The target is the lysozyme inhibitor LprI-like N-terminal domain-containing protein from Lysobacter.

Target sequence: MTRPSYDHCLEQTEGVTPAIQECVDTEYEYQDKRLNDAYKALLTKLPQERHDGLREQQRAWIKKRDADCDTGPEPGQGQTLEANACLVDMTAARAGELEAMLAGA

Starting nanobody, numbered sequentially along the chain: QVKLEESGGGSVQAGGSLRLSCAASGHTSIFDGMGWFRQVPGKEREGVARIIRFDGDTWYADSVRDRFTISQDNAKNTVYLQMNSLKLEDTAIYYCTLLRKPFRISESGFNVWGQGTQVTVSS

Computed backbone of the complex, before any changes:
Amino acid sequence: MTRPSYDHCLEQTEGVTPAIQECVDTEYEYQDKRLNDAYKALLTKLPQERHDGLREQQRAWIKKRDADCDTGPEPGQGQTLEANACLVDMTAARAGELEAMLAGA
Amino acid sequence: QVKLEESGGGSVQAGGSLRLSCAASGHTSIFDGMGWFRQVPGKEREGVARIIRFDGDTWYADSVRDRFTISQDNAKNTVYLQMNSLKLEDTAIYYCTLLRKPFRISESGFNVWGQGTQVTVSS
Repeated sequence: MTRPSYDHCLEQTEGVTPAIQECVDTEYEYQDKRLNDAYKALLTKLPQERHDGLREQQRAWIKKRDADCDTGPEPGQGQTLEANACLVDMTAARAGELEAMLAGA
Repeated sequence: QVKLEESGGGSVQAGGSLRLSCAASGHTSIFDGMGWFRQVPGKEREGVARIIRFDGDTWYADSVRDRFTISQDNAKNTVYLQMNSLKLEDTAIYYCTLLRKPFRISESGFNVWGQGTQVTVSS
């Protein structure tokens, strides 16, 4: 899940776009690192015959993320804000999924 | 901060080849790909090619498809653009860019830009 510090950061922006960008970037960076660390740990723990399946699952997830969090061709600020929230939320959820897989491995 | 270092530009006769390189350093964790844009003076920048870091998925503008090849070395955070069968209309300043996730909210389009490298094709 996203961190409480992310929600707090957004509340303090008062709608100022550079501040919103900073909140989103900071949380995305954290969640993306979390996701990639779990993915790498899974590759280390899983037998090699399982690696292609994991890689394919991750490719499929990336395609779904990009489809679900699409801005469209000429986005306004509101559409970009929604897409960025989608990116952060999906990345946090996927990181949790991979961490759960790692714990069961 | 992210820093992009482009190289490989220059002058070449039509039909010739050039290879551009771009190395990224610094905080690259919020980018999921790299790409190339070009700009002819007096015109808007146009996309040339991009590659996605995770799976190497590529995209090319129709005007360069089958002549240009983008590739990557993820260990070095480096992207390459092999430009073959160069034409006069390929003359432009070529810019390396990082493909941002999250998207920029206040500026449409593009992420971090290099300083550009000149490619000049002569007859």

All structures and binding effects described here are inferred by computation, not observed in experiments.

## Trial 1: D32N+K101L

Binder D32, in CDR1, forms a salt bridge with target R65 while lying near the like-charged D66. Binder K101, in CDR3, rests against target Y28 and L87, with its charge close to R65. The D32N+K101L substitution is predicted to reduce affinity sharply. The variant has no reliable placement on the target, so the cost cannot be traced to either lost charge.

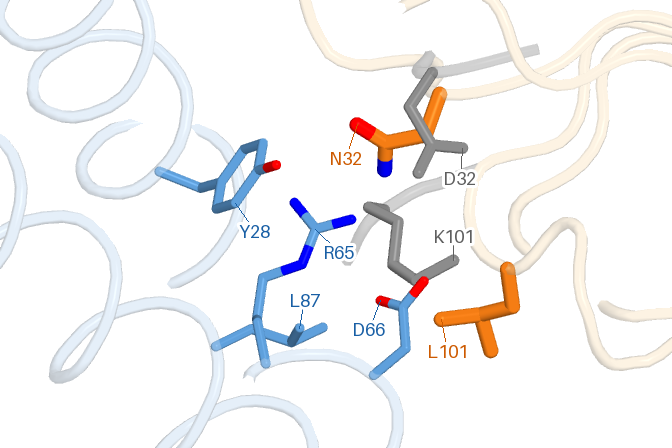
D32N+K101L laid onto the earlier pose near target Y28, R65, D66 and L87, with old side chains gray, new ones orange and target residues blue. These views use one predicted model apiece and draw its polar contacts as dashes; only those that persist from model to model count as bonds in the text.

## Trial 2: K101H+P102G

Next to K101, binder P102 sits against target V24, D25, Y28 and N84. The K101H+P102G variant is expected to lose much of its affinity. Its binding mode is uncertain. Glycine removes proline's contact surface and backbone restraint, which may loosen CDR3, but histidine could also be responsible.

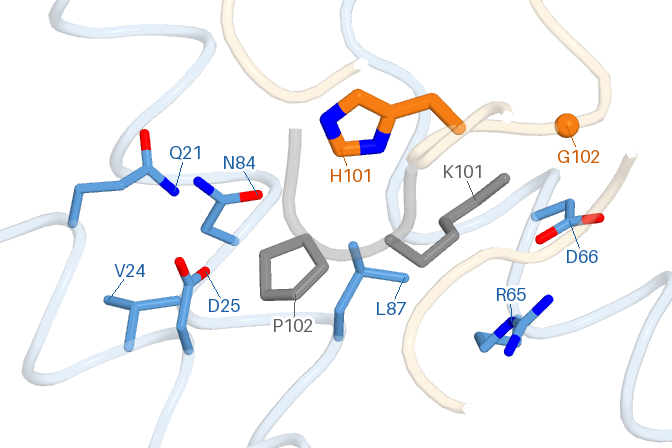
K101H+P102G laid onto the earlier pose near target V24, D25, R65 and N84.

## Trial 3: R104F

Binder R104, in CDR3, only grazes target Q21 and T80. In the model, R104F strongly disfavors binding. No dependable pose emerges, and the arginine's light contacts do not explain so large an effect.

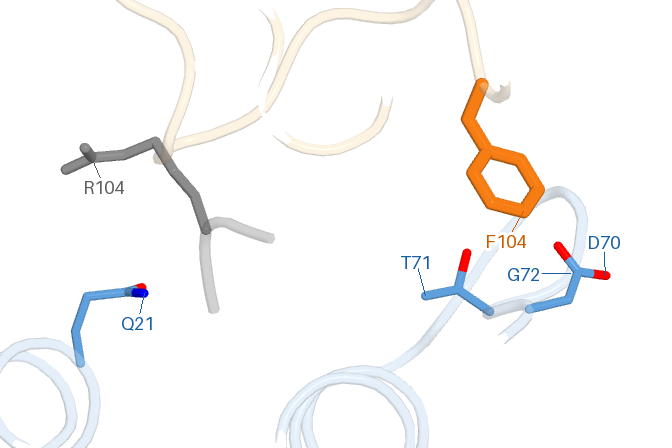
R104F laid onto the earlier pose near target Q21, D70, T71 and G72.

## Trial 4: I52E+D55F

In CDR2, binder I52 has no lasting target contact, and D55 lies against target R59. Variant I52E+D55F behaves as an improved binder in the prediction and becomes the running best.

E52 just brushes target I62, while F55 spreads across R55, Q58, R59 and I62. Salt bridges also appear from binder D57 to target R59 and from binder K101 to target D66. The ring plausibly covers the isoleucine and the arginines' aliphatic stems better than aspartate can, although its contribution is not separated from that of E52.

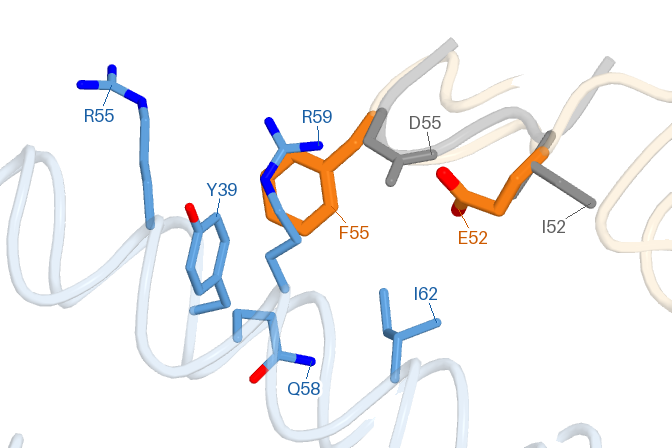
I52E+D55F with target Y39, R55, Q58, R59 and I62.

## Trial 5: K101P

Binder K101 now contacts target Y28, R65 and L87 and pairs with D66, though its charge remains near R65. The K101P substitution greatly reduces predicted affinity.

Proline touches target D66 and L87 in a shifted pose. Binder S29 and I30 move onto target Y28, and R100 gains a hydrogen bond to target N84. However, S29 loses its hydrogen bond to target E29, and both R100 and P102 lose their hold on target D25. Proline probably disturbs the loop as well as removing lysine's reach and charge.

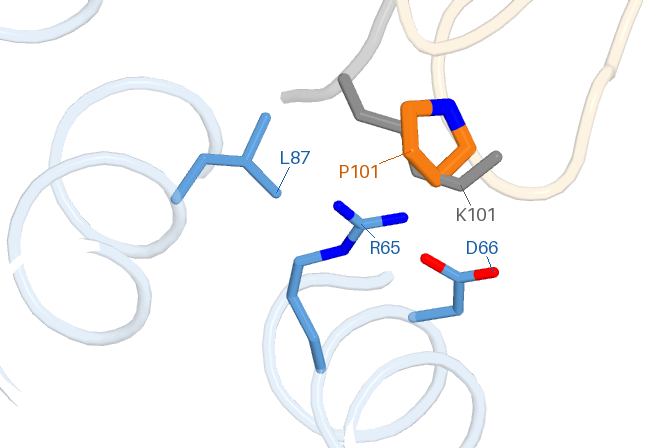
K101P near target R65, D66 and L87, with the old binder laid onto the new pose.

## Trial 6: K101Y

Tyrosine replaces the same binder lysine, which lies among target Y28, R65, D66 and L87. The K101Y variant is predicted to lose a great deal of affinity. It cannot be placed with confidence. Taken with proline, this suggests that the site suits a long, flexible side chain better than a rigid ring.

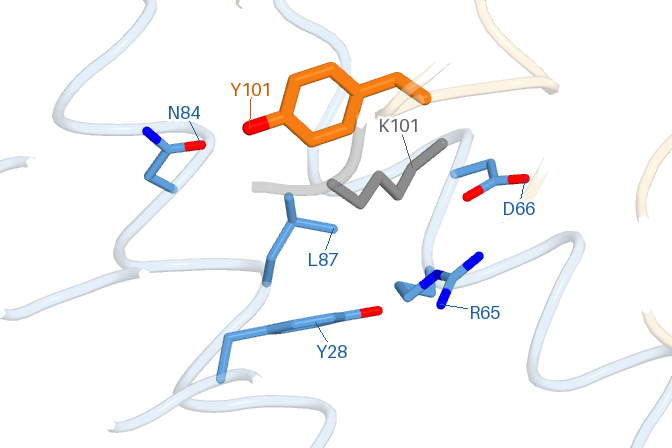
K101Y laid onto the earlier pose near target Y28, R65, D66 and L87.

## Trial 7: I30L

Binder I30, in CDR1, leans on target E29. I30L favors binding in the model and is carried forward with I52E+D55F.

Leucine contacts target D25, one helical turn away. Since the two side chains share size and hydrophobicity, the gain likely comes from shape: branching farther from the backbone may fit this helix face better.

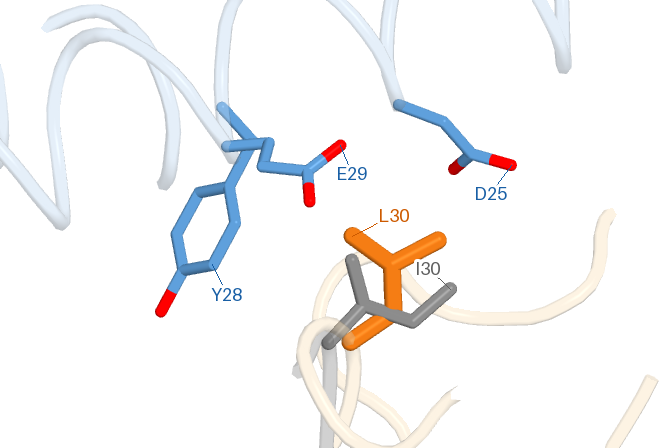
I30L with target D25, Y28 and E29.

## Trial 8: F54Y+F103D

Binder F54, in CDR2, touches target Y39 and I62. Binder F103, in CDR3, nestles against target T71, A83, N84 and L87, and its backbone hydrogen-bonds to Q21 and N84. Variant F54Y+F103D is computed to be a severely compromised binder.

No trustworthy pose is found. Putting a carboxylate on the largely nonpolar surface under F103 is the likelier cause, but the mutations are not tested apart.

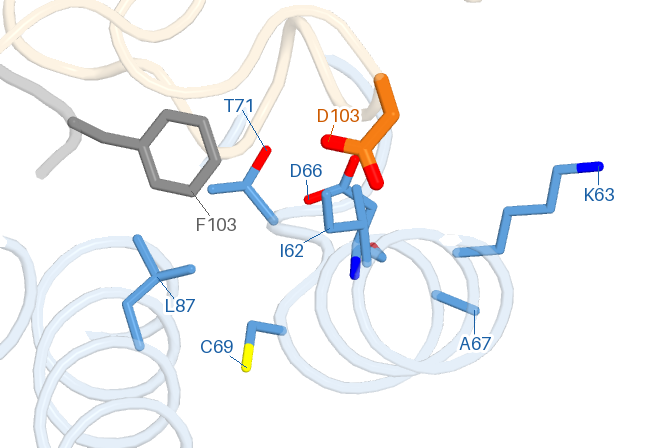
F103D laid onto the earlier pose near target D66, C69, T71 and L87.

## Trial 9: D32G+F54V

These mutations shorten binder D32, the partner of target R65, and binder F54, which contacts target Y39 and I62. The D32G+F54V substitution lowers predicted affinity.

Neither new residue keeps a steady contact, and the binder shifts. Its H27 and S29 find hydrogen bonds to the target's own D32, but the links from binder S29 to target E29 and from binder L30 and R100 to target D25 disappear. Removing a salt bridge and an aromatic contact together probably leaves too little to hold the original position.

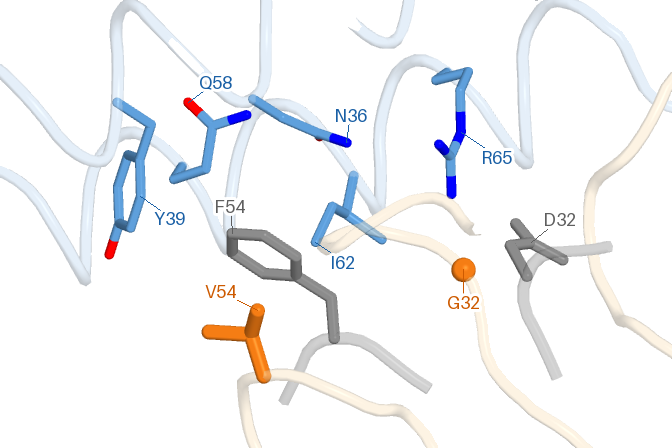
D32G+F54V with target N36, Y39, I62 and R65.

## Trial 10: K101Y+F103I

In the running best, binder K101 contacts target Y28 and L87, without its earlier salt bridge to D66. Binder F103 covers target T71, A83, N84 and L87. The K101Y+F103I variant is expected to lose affinity by a wide margin.

In a displaced pose, Y101 meets target D66 and hydrogen-bonds to the backbone of C69, while I103 only skims I62 and K63. The binder's contacts from S29, L30 and R100 to target E29 and D25 break. K101Y alone already scores poorly in trial 6, so isoleucine's share is unclear.

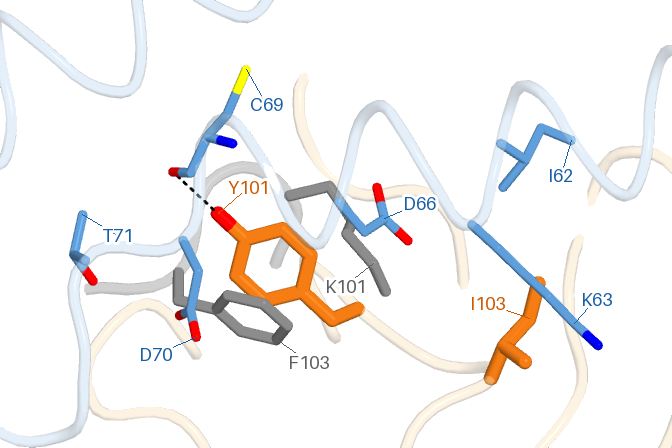
K101Y+F103I near target I62, K63, D66 and C69, with the old binder laid onto the new pose.

## Trial 11: P102W+I105L

Binder P102 lies against target V24, D25, Y28 and N84. Binder I105, also in CDR3, fits among target T17, I20, Q21, Q77, T80 and L81, with a backbone hydrogen bond to Q21. P102W+I105L is predicted to disfavor binding heavily.

The complex has no well-defined arrangement. Tryptophan may be too bulky for proline's place, though an effect of leucine cannot be excluded.

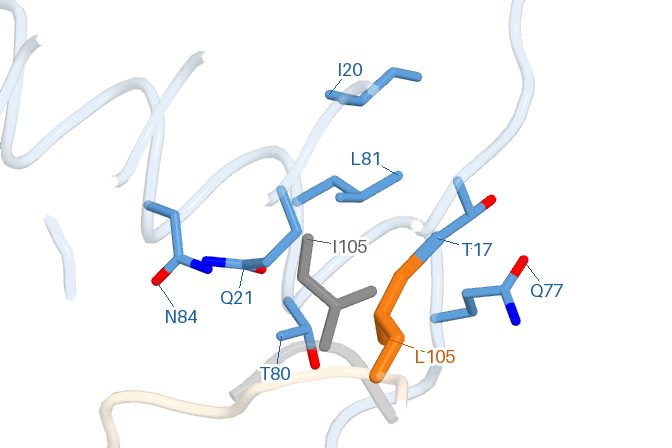
I105L with target T17, I20, Q21, Q77, T80 and L81.

## Trial 12: L30Y+F103G

Binder L30 touches target D25, and binder F103 fills the patch around target A83, N84 and L87. Variant L30Y+F103G behaves as a far weaker binder in the model.

G103 makes no stable contact. The pose moves, and Y30 hydrogen-bonds to target D25 and reaches Y28, N84 and L87, partly taking over the surface CDR3 held. Binder S29, F54 and R100 lose their links to target E29, I62 and D25, respectively. The tyrosine's new contacts apparently do not make up for these losses.

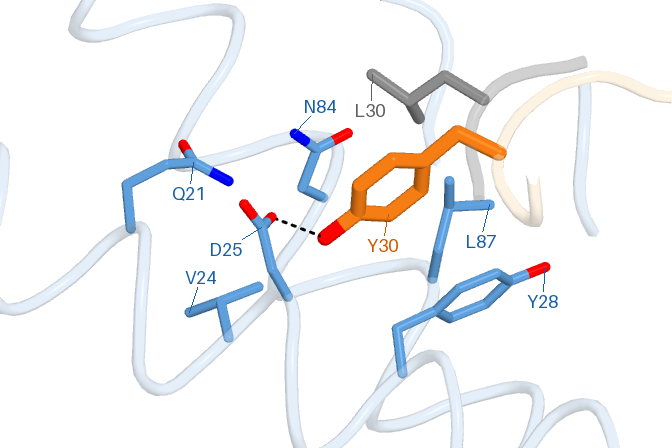
L30Y near target D25, Y28, N84 and L87, with the old binder laid onto the new pose.

## Trial 13: F103Y

This mutation adds a hydroxyl to the binder ring that contacts target T71, A83, N84 and L87. The F103Y substitution is about neutral for predicted affinity, and the running best keeps F103.

Tyrosine retains all these contacts, along with the backbone hydrogen bonds to target Q21 and N84. The ring seems to do the work, while the hydroxyl finds no partner.

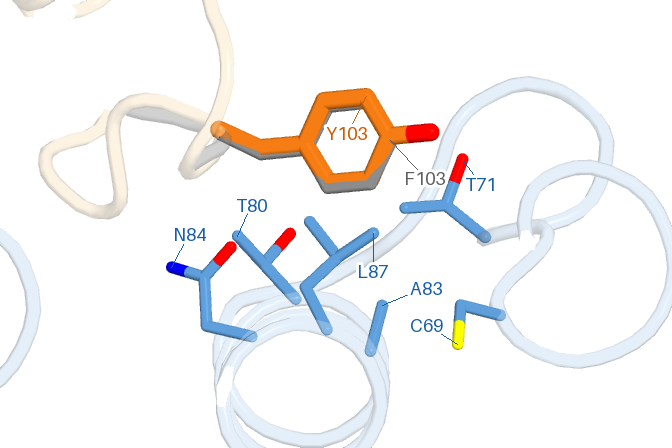
F103Y with target T71, A83, N84 and L87.

## Trial 14: K101P

Proline again replaces binder K101, now in the design carrying L30, where the lysine contacts target Y28 and L87 and sits near R65. The K101P variant is expected to lose much of its affinity.

P101 touches target R65, D66 and L87, while neighboring P102 leaves target V24, D25 and Y28 for D66. There is no K101 salt bridge to lose this time, so an altered loop position is the better explanation for both proline results.

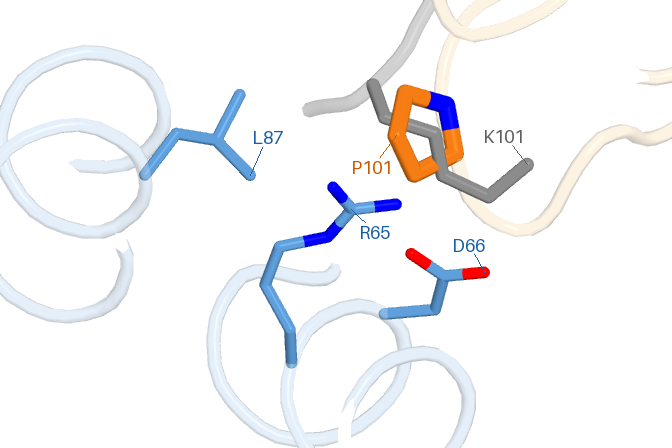
K101P near target R65, D66 and L87, with the old binder laid onto the new pose.

## Trial 15: F54Y+F55L

Binder F54 contacts target Y39 and I62, and F55 spans target R55, Q58, R59 and I62. F54Y+F55L favors binding in the prediction, and both mutations join the running best.

Y54 now lies against target D32 and N36 and hydrogen-bonds to that aspartate. L55 takes over target Y39 while keeping Q58, R59 and I62. Binder D57 and F110 gain contact with target R59 and P75, respectively, and I105 loses target I20. The pair may work together, with the smaller leucine covering the nonpolar patch as tyrosine reaches a polar partner.

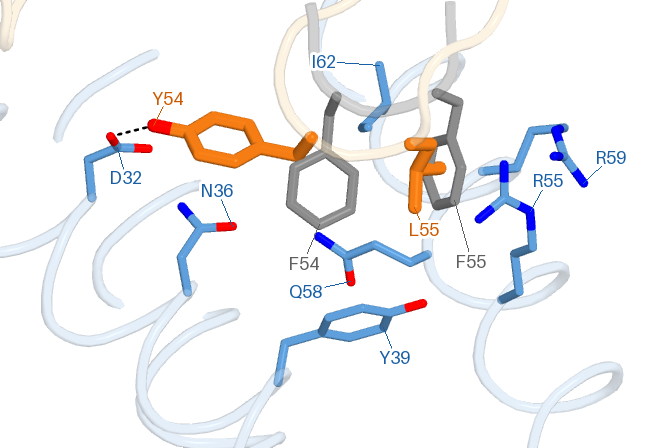
F54Y+F55L with target D32, N36, Y39, Q58, R59 and I62.

## Trial 16: L55F+I105L

Binder L55 rests on target Y39, Q58, R59 and I62, while binder I105 contacts target T17, Q21, Q77, T80 and L81. Variant L55F+I105L is modelled as a weaker binder.

F55 trades target Y39 for R55. L105 trades target Q77 for I20 and keeps the backbone bond to Q21. Binder Y54 loses its contacts with target D32 and N36, including the hydrogen bond. This suggests that Y54 benefits from a smaller neighbor, though I105L may also contribute.

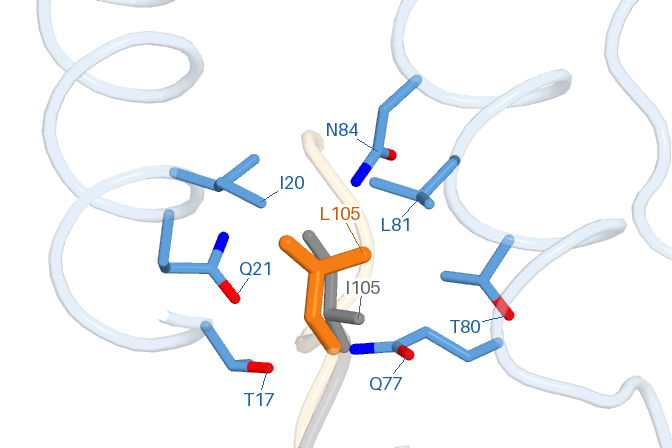
I105L with target T17, I20, Q21, Q77, T80 and L81.

## Trial 17: K101P+F103Y

Binder K101 contacts target Y28 and L87, and F103 sits against target T71, A83, N84 and L87. The K101P+F103Y substitution is predicted to reduce affinity severely.

The model settles on no credible pose. Proline is the probable cause, since on earlier designs it is damaging alone while F103Y is neutral.

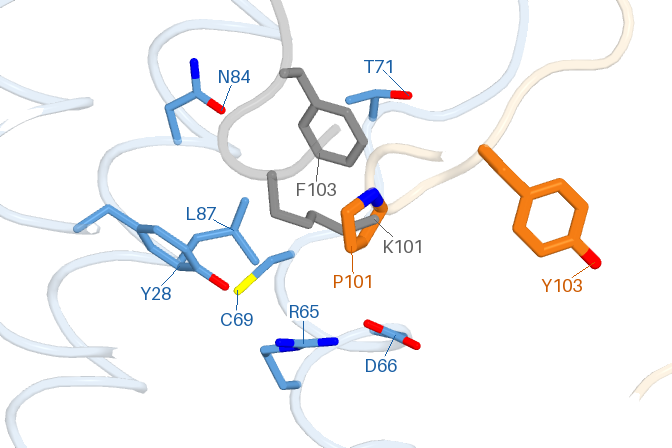
K101P+F103Y laid onto the earlier pose near target Y28, T71, N84 and L87.

## The final design

The best design overall comes from trial 15 and differs from the start by I30L+I52E+F54Y+D55L. It is predicted to bind far better than the starting nanobody, with a confidently modelled interface.

Final sequence: QVKLEESGGGSVQAGGSLRLSCAASGHTSLFDGMGWFRQVPGKEREGVARIERYLGDTWYADSVRDRFTISQDNAKNTVYLQMNSLKLEDTAIYYCTLLRKPFRISESGFNVWGQGTQVTVSS

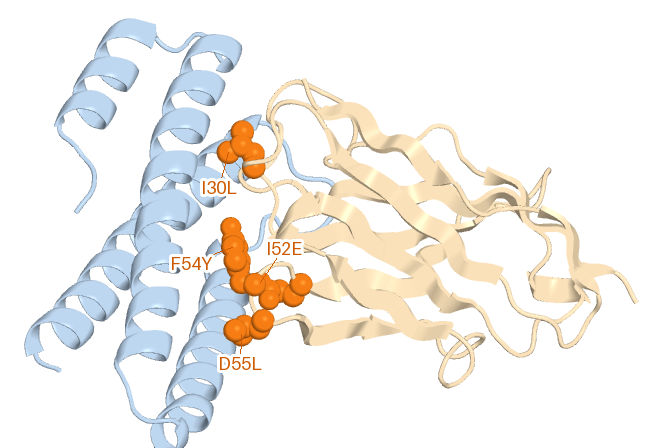
The final complex, with the target pale blue, the binder pale orange and the side chains that differ from the start as orange spheres.

## What this target wants

The predictions favor leaving the core of CDR3 as it is. Binder R100 pairs with target D25, the flexible K101 lies on target Y28 and L87, and the compact P102 fits against target V24, D25, Y28 and N84. Position 103 suits phenylalanine or tyrosine over target T71, A83, N84 and L87. Binder I105 supplies an aliphatic side chain near target T17, T80 and L81, and the backbones of 103 and 105 both bond to target Q21.

The predicted gains come from CDR1 and CDR2. In CDR1, the models favor leucine at 30 against target D25 and E29, and they retain hydrogen bonds from H27 and S29 to target E29 and the salt bridge from binder D32 to target R65. In CDR2, they favor tyrosine at 54, bonding to target D32, together with leucine at 55 on target Y39, Q58, R59 and I62. Binder D57 pairs with target R59. E52 is carried along, but its own value is untested.

The predictions argue most directly against proline or tyrosine at binder 101 and phenylalanine at 104. Replacing P102, removing the aromatic ring at 103, or shortening 32 and 54 also fares poorly, though only in paired mutations. New contacts do not rescue any variant whose pose shifts away from the binder's hold on target D25.